# Substitutions in a nanobody against IraM

The target is the anti-adapter protein IraM: MKWIVIDTVIQPTCGISFSAIWGNMKMIIWYQSTIFLPPGSIFTPVKSGIILKDKEYPITIYHIAPFNKDLWSLLKSSQECPPGESKITNKCLHNSCIIKICPYGLK

The starting nanobody, numbered sequentially along its chain, is: QVQLQESGGGLVQPGGSLRLSCAASGFTLGDTVLSWVRQAPGEGREWVSSIKYGSGRTYYADSVKGRFTIARDNVKNTLYLLMDSLKSDDTAVYYCAKLDLNPTPMSYRIYWGQGTQVTVSS

The two are predicted to dock like this:
Amino acid sequence: MKWIVIDTVIQPTCGISFSAIWGNMKMIIWYQSTIFLPPGSIFTPVKSGIILKDKEYPITIYHIAPFNKDLWSLLKSSQECPPGESKITNKCLHNSCIIKICPYGLK
Amino acid sequence: QVQLQESGGGLVQPGGSLRLSCAASGFTLGDTVLSWVRQAPGEGREWVSSIKYGSGRTYYADSVKGRFTIARDNVKNTLYLLMDSLKSDDTAVYYCAKLDLNPTPMSYRIYWGQGTQVTVSS
């Protein structure tokens, strides 16, 4: 069964990501991952992670819940990454980040 | 326990100003993220603004940027929403909200106040 990413919020210092996804219903998944899952990503969940573009990536899914608009809005509003509506900088504000390649181009 | 109570709503003319207050108890404001969310009649809830623990960083929906200001007073445990240049589209019940995430086991809870009515009418 393939899941489609609608949107993703990362919390880089704790290594937790939240994605809104379409499976057979709209859901939010809470997971640990070293890769960013951009909107439009299509993946298959497997025992040890996901299959994305025919490659397996280890992720740990902590929780799956039905989509809740209030929850999603509040999750997005609390994110530190990317910097909110502030001026864009090239420098990452976090000392460490579990995401291997920054989706926002920060160093 | 966590309790949130909004006040300061009322009837204003377009272009007017209001200050909303959210009295908080059962937690320390500076230790969390608090948000303002509004609901116009017959519509779903719309996020308005948030302030984030630690950094003091503020966030605004595009519809209110430059007109609304979120602020906190940690001594009084009170969250504010300063609303300027009000428009008829701002008419709604305004709620203060706190999101609790528990990572082990993963769960969440959203705490809502009872709301305060803001009406912008000529």

All structures and binding outcomes described here are computed predictions, and none has been measured.

## Y59T and P103Y

The Y59T/P103Y mutant, set against the starting design, is predicted to be a stronger binder. In CDR3, Pro103 makes no lasting contact, whereas Tyr103 lies against target Cys14 and Ile16. In CDR2, Tyr59 grazes target Ser77, Gln79, Glu80 and Gly84, and the smaller Thr59 grazes only Ser77. Burial of the new ring against nonpolar surface is a plausible source of the gain, but the two effects cannot be separated. Both substitutions are carried forward, and this mutant becomes the incumbent, the best design so far.

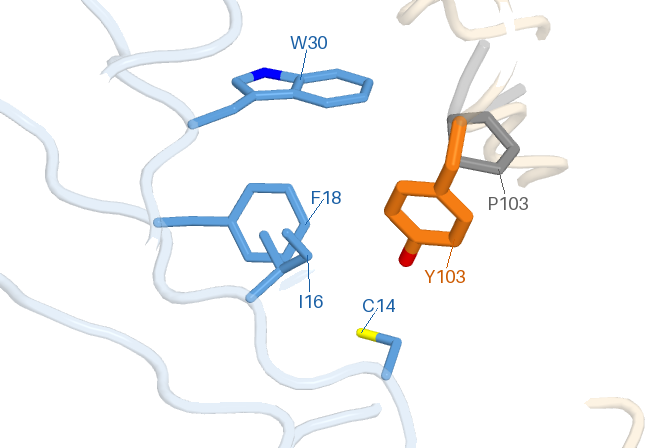
P103Y beside target Cys14, Ile16, Phe18 and Trp30, with the old side chain gray, the new one orange and target residues blue. The close-ups each come from a single predicted structure, whose polar contacts are dashed; some don't hold up in repeat predictions, and the text doesn't count them.

## S50I and Y108F

As a result of S50I and Y108F, predicted affinity decreases sharply. In the incumbent, Ser50 of CDR2 hydrogen-bonds to target Ser77, and Tyr108 of CDR3 rests on target Trp30 and Leu71. Each substitution removes a hydroxyl, and isoleucine also adds branched bulk at a polar contact. The mutant cannot be placed reliably on the target, and either change could be responsible. Neither is kept.

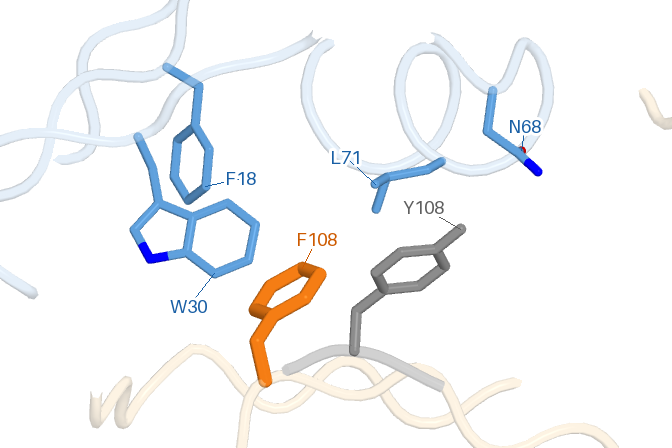
Y108F with target Phe18, Trp30, Asn68 and Leu71.

## S50D and L101F

With S50D and L101F, the binder's modelled hold on the target loosens greatly. Aspartate puts a charge where Ser50 bonds to target Ser77, while phenylalanine puts a rigid ring where Leu101 of CDR3 meets target Trp30 and Leu75. Burying the charge or accommodating the ring could be costly, but there is no dependable structure to distinguish these possibilities. The incumbent stands.

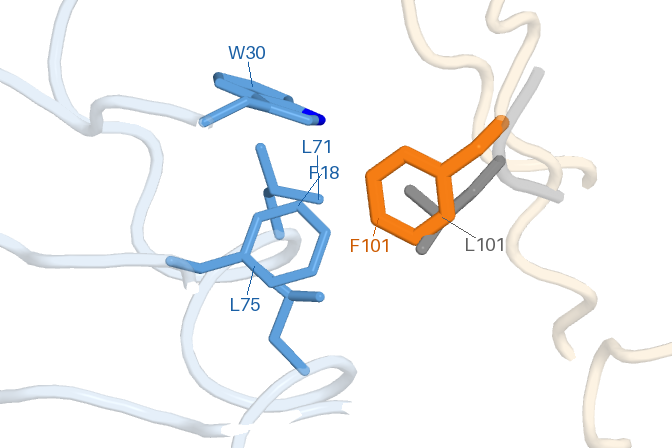
L101F with target Phe18, Trp30, Leu71 and Leu75.

## Y108P

Carrying Y108P, the binder is predicted to interact far more weakly than the incumbent does. Proline still touches target Trp30 and Leu71, but binder Leu101 and Met106 both lose contact with Trp30, and the salt bridge from binder Lys65 to target Glu85 disappears. New links from binder Lys52 to target Glu80 and from binder Ser107 to target His63 do not compensate. Tyrosine, which is retained, may help organize the surrounding loop around Trp30.

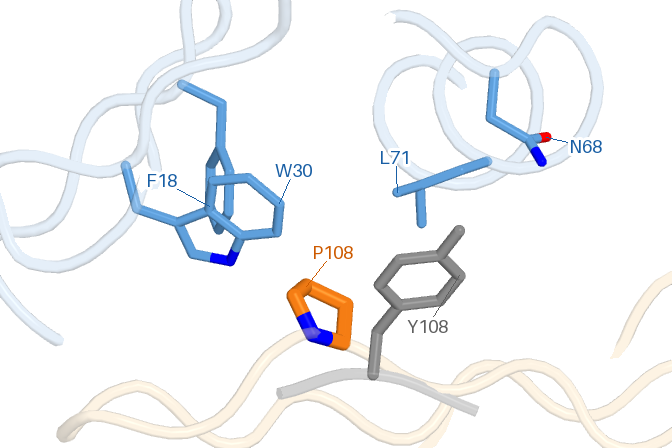
Y108P with target Phe18, Trp30, Asn68 and Leu71.

## S50N

The S50N mutant is a far weaker predicted binder than the incumbent. Locally the exchange looks attractive: like serine, asparagine hydrogen-bonds to target Ser77, and it also engages that residue's backbone. Elsewhere, however, framework Arg45 loses its backbone hydrogen bond with target Lys69 and its packing against Asp70, and binder Lys65 loses its salt bridge. The larger side chain may shift the nanobody's seat on the target helix, so that added local bonds come at a wider cost. Ser50 stays.

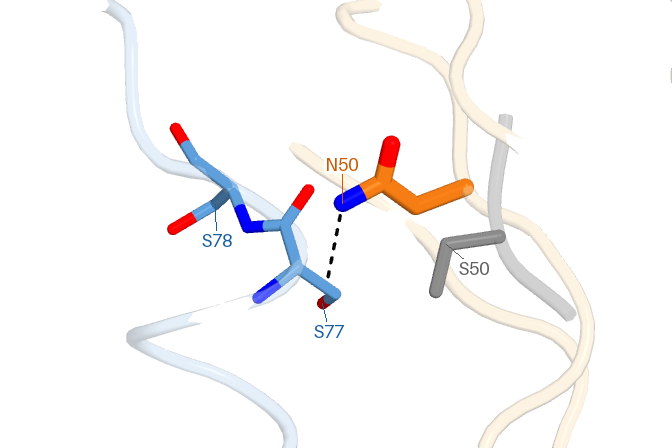
S50N with target Ser77 and Ser78.

## L99Q and Y108V

Following L99Q and Y108V, computed affinity falls steeply. Leu99 of CDR3 normally nestles against target Leu71, Leu74 and Leu75, a hydrophobic helix face poorly suited to the amide of glutamine. Valine offers much less surface than Tyr108 to target Trp30 and Leu71. Either change might undermine the nonpolar core, although the mutant's pose is too uncertain to show this. Both are discarded.

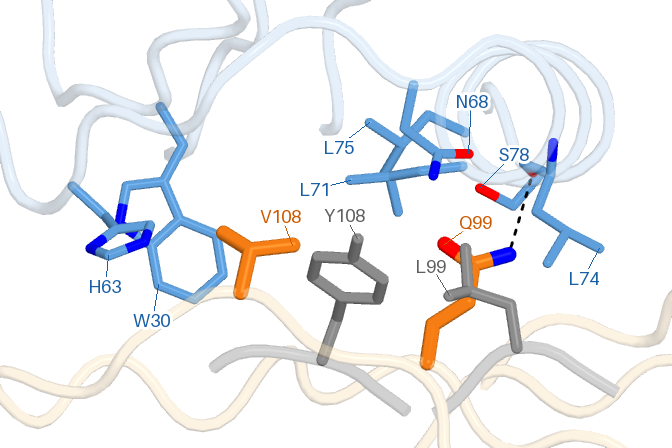
L99Q and Y108V with target residues including Trp30, Leu71, Leu74 and Leu75.

## S50K

With S50K, the predicted hold on the target becomes much looser, and no well-defined complex emerges. A long, charged lysine replaces the compact serine that bonds to target Ser77. Together with the asparagine result, this suggests a site with little room for a larger residue. The incumbent is unchanged.

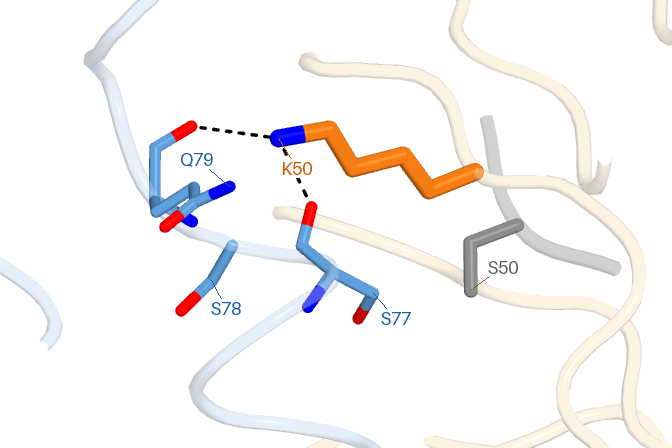
S50K with target Ser77, Ser78 and Gln79.

## K52S and N102D

Carrying K52S and N102D, the binder forms a modelled interaction much weaker than the incumbent's. Lys52 of CDR2 only brushes target Ser78, Gln79 and Glu80, and Asn102 of CDR3 only brushes target Trp30. Neither replacement keeps a consistent contact, and the bridge from binder Lys65 to target Glu85 is lost. These modest changes do not readily explain so large a decline. Both substitutions make the binder more negative, which may be unfavorable near the target's acidic residues, and neither is adopted.

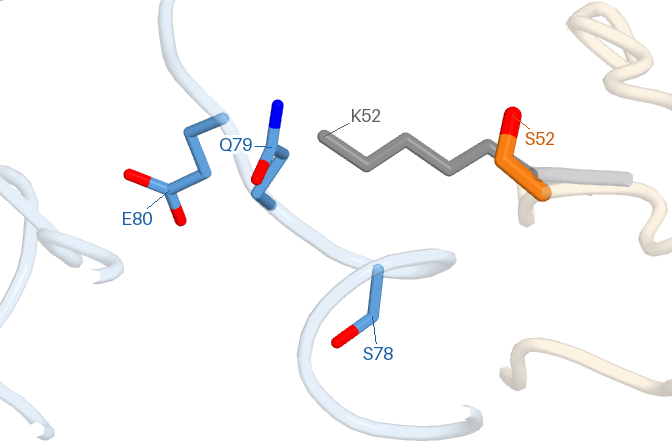
K52S with target Ser78, Gln79 and Glu80.

## L101W

Set against the incumbent, the L101W mutant is expected to be a weaker binder. Tryptophan reaches target Cys14 and Phe18 but gives up leucine's contacts with Trp30 and Leu75, and binder Met106 comes away from target Tyr62. The indole seems too large for the space leucine fills and settles on a neighboring surface. Leu101 remains.

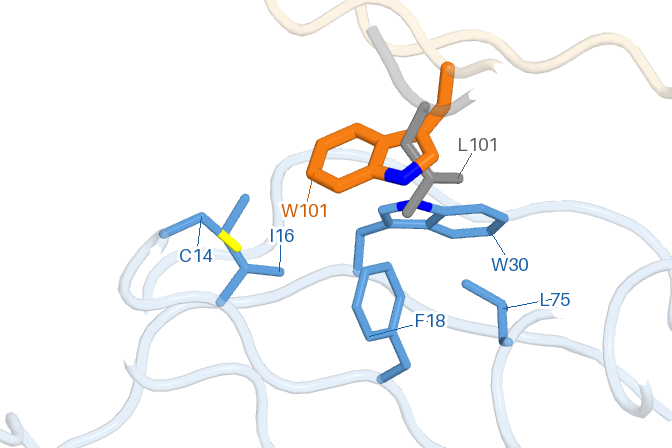
L101W with target Cys14, Ile16, Phe18, Trp30 and Leu75.

## K52E and Y103A

As a result of K52E and Y103A, predicted affinity drops markedly. Glutamate reverses a binder charge near target Glu80, and alanine removes the ring that covers target Cys14 and Ile16. Repulsion and lost packing are both reasonable inferences, but the mutant has no trustworthy bound structure and neither effect is isolated. The pair is set aside.

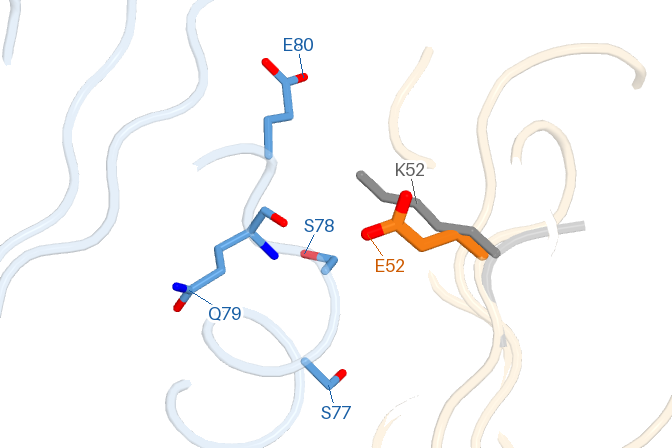
K52E, laid onto the earlier design's pose, with target Ser77, Ser78, Gln79 and Glu80.

## L99N

With L99N, the computed hold on the target slackens severely, and the binder's placement becomes uncertain. Asparagine resembles leucine in shape, but it would present a polar amide to target Leu71, Leu74 and Leu75, whose side chains cannot replace its hydrogen bonds to water. This single substitution supports a need for hydrophobic character at position 99, and leucine is kept.

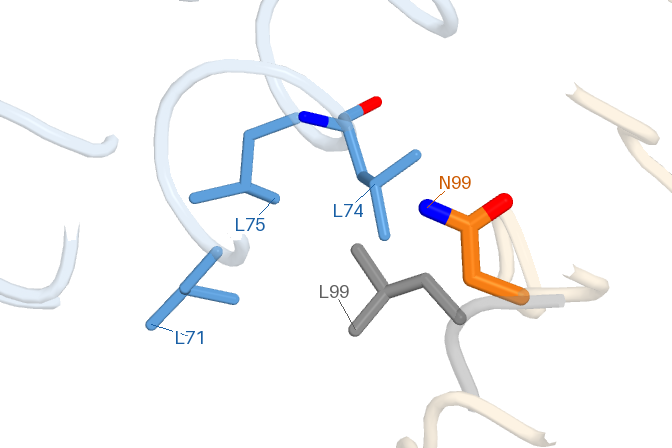
L99N, laid onto the earlier design's pose, with target Leu71, Leu74 and Leu75.

## R57W and Y108N

Bearing R57W and Y108N, the binder is predicted to engage the target far more weakly than the incumbent does. Arg57 of CDR2 ordinarily hydrogen-bonds to the backbone of target Pro82 and leans on Pro83. Tryptophan replaces this flexible donor with a bulky ring, while asparagine removes the aromatic surface at binder position 108. The new contacts cannot be assigned with confidence, nor the loss apportioned. The incumbent stands.

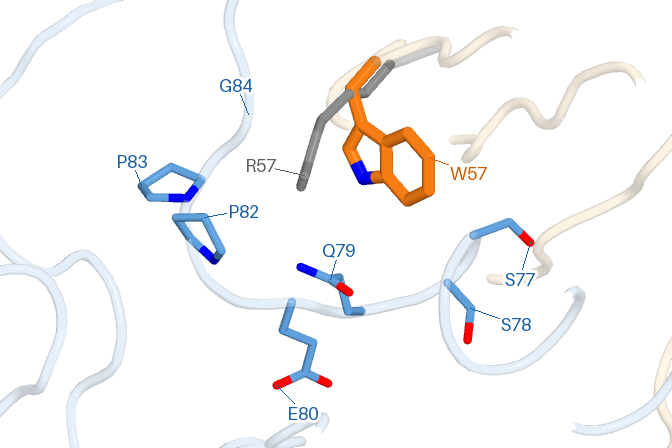
R57W, laid onto the earlier design's pose, with target residues including Glu80, Pro82 and Pro83.

## T59R

The T59R mutant is a stronger predicted binder than the incumbent. Where threonine merely skims target Ser77, arginine hydrogen-bonds to the backbones of Ser77, Gln79 and Pro82 and lies along Ser77 and Gln79. Binder Arg57 also gains a bond to the backbone of target Glu80. The target helix ends here, and its exposed carbonyls probably suit a long, positively charged hydrogen-bond donor. This mutant becomes the incumbent.

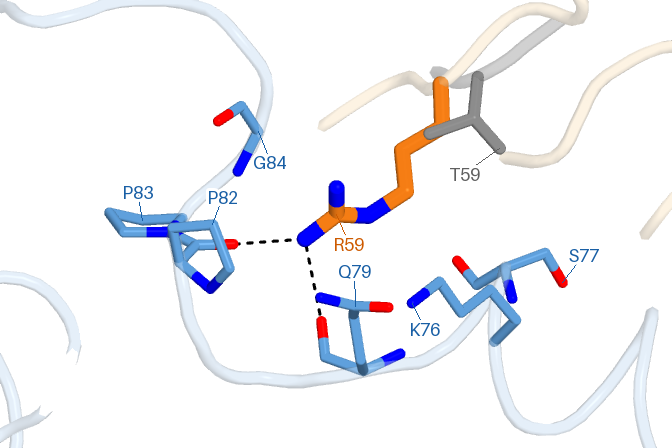
T59R with target residues including Ser77, Gln79 and Pro82.

## Y108H

As a result of Y108H, modelled affinity decreases greatly. In the current incumbent, Tyr108 contacts target Trp30 and Leu71 and hydrogen-bonds to Asn68, whereas histidine keeps only Trp30. Despite some gains elsewhere, binder Arg45 loses its bond to target Lys69, and binder Arg59 its bond to target Ser77. A smaller, more polar ring apparently cannot span this site, so tyrosine is retained.

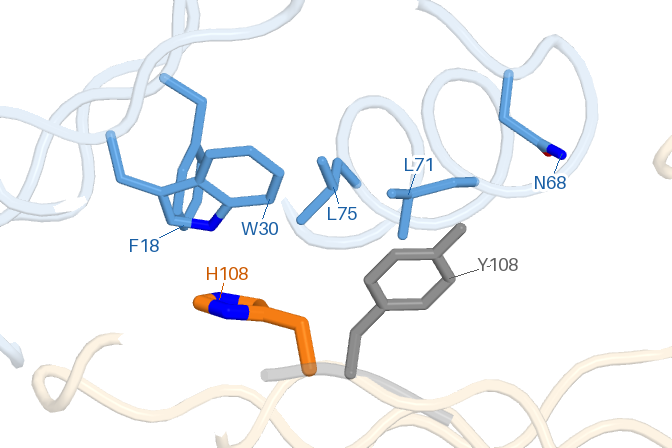
Y108H with target Phe18, Trp30, Asn68, Leu71 and Leu75.

## M106P

With M106P, the binder's predicted hold on the target tightens. At this CDR3 position, proline meets the same target residues as methionine, namely Trp30, Tyr62 and His63, and binder Tyr103 gains contact with target Phe18. Proline may stiffen the loop in a shape that fits the target. The contrast with Y108P suggests that the value of such a constraint depends on its position. The mutant takes over as incumbent.

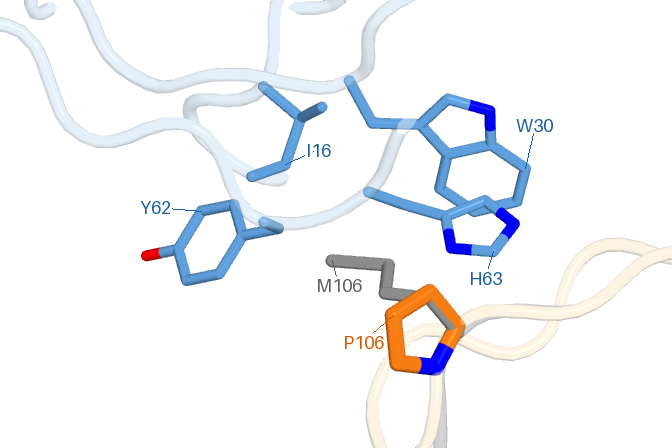
M106P with target Ile16, Trp30, Tyr62 and His63.

## I110Y

Carrying I110Y, the binder forms a computed interaction far weaker than the incumbent's. Ile110 of CDR3 sits against target Asp70 and Leu74. Tyrosine keeps Leu74, reaches Leu71 and hydrogen-bonds to Asn68, but binder Leu99 loses its own contact with Leu71. Binder Arg45 and Arg59 also lose their respective bonds to target Lys69 and Ser77. The ring appears to win its contacts by displacing others, and it is not kept.

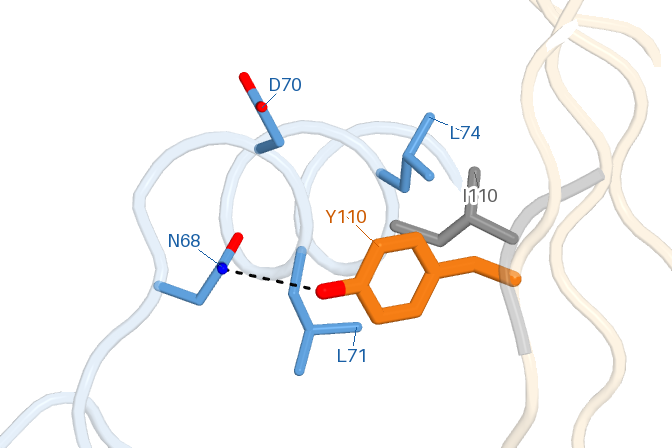
I110Y with target Asn68, Asp70, Leu71 and Leu74.

## S107T

The S107T mutant, set against the incumbent, is predicted to be a roughly equivalent binder. Serine and threonine at this CDR3 position both make only glancing contact with target Trp30, so the added methyl group seems to have little to act on. The incumbent keeps Ser107.

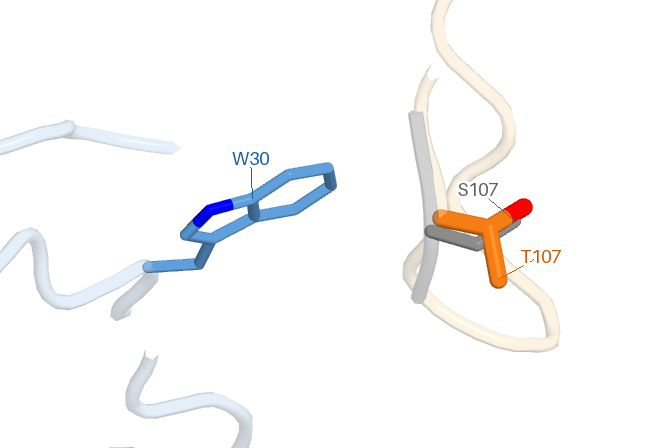
S107T with target Trp30.

## The design with Y59R, P103Y and M106P

The best design of the series is: QVQLQESGGGLVQPGGSLRLSCAASGFTLGDTVLSWVRQAPGEGREWVSSIKYGSGRTRYADSVKGRFTIARDNVKNTLYLLMDSLKSDDTAVYYCAKLDLNYTPPSYRIYWGQGTQVTVSS

It differs from the start by Y59R, reached by way of threonine, together with P103Y and M106P. It is predicted to bind far more strongly than the starting nanobody, and its interface is modelled with confidence.

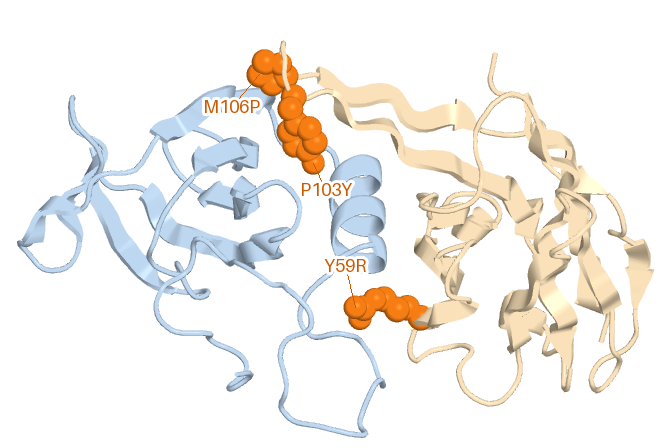
The whole final complex, with the target pale blue, the binder pale orange and the side chains that differ from the start as orange spheres.

## What IraM wants from a binder

The predictions favor a CDR3 that covers the target's nonpolar surface with side chains of fitting size. Binder Leu99 and Ile110 supply aliphatic contact with the leucine-rich helix, and Leu101 joins target Leu75 to Trp30. Tyrosine is preferred at binder position 108, beside target Leu71, and proline at 106, against target Trp30, Tyr62 and His63. Binder Tyr103 extends the coverage to target Cys14, Ile16 and Phe18, although its contribution is never tested alone.

Around this core, the predictions favor a small serine at binder position 50 for target Ser77 and an arginine at 59 for the backbone at the helix end. Framework Arg45 pairs with target Asp70, while binder Val33, Trp47 and Trp112 line the helix, though none of these is varied.

They disfavor larger residues at binder position 50, polar amides at 99, bulky rings at 101 or 110, and proline or histidine at 108. Replacing binder Lys52 or Arg57 also fares poorly, but the evidence comes only from paired substitutions. New contacts tend to improve predicted binding when they leave the existing hydrophobic core and its flanking hydrogen bonds in place.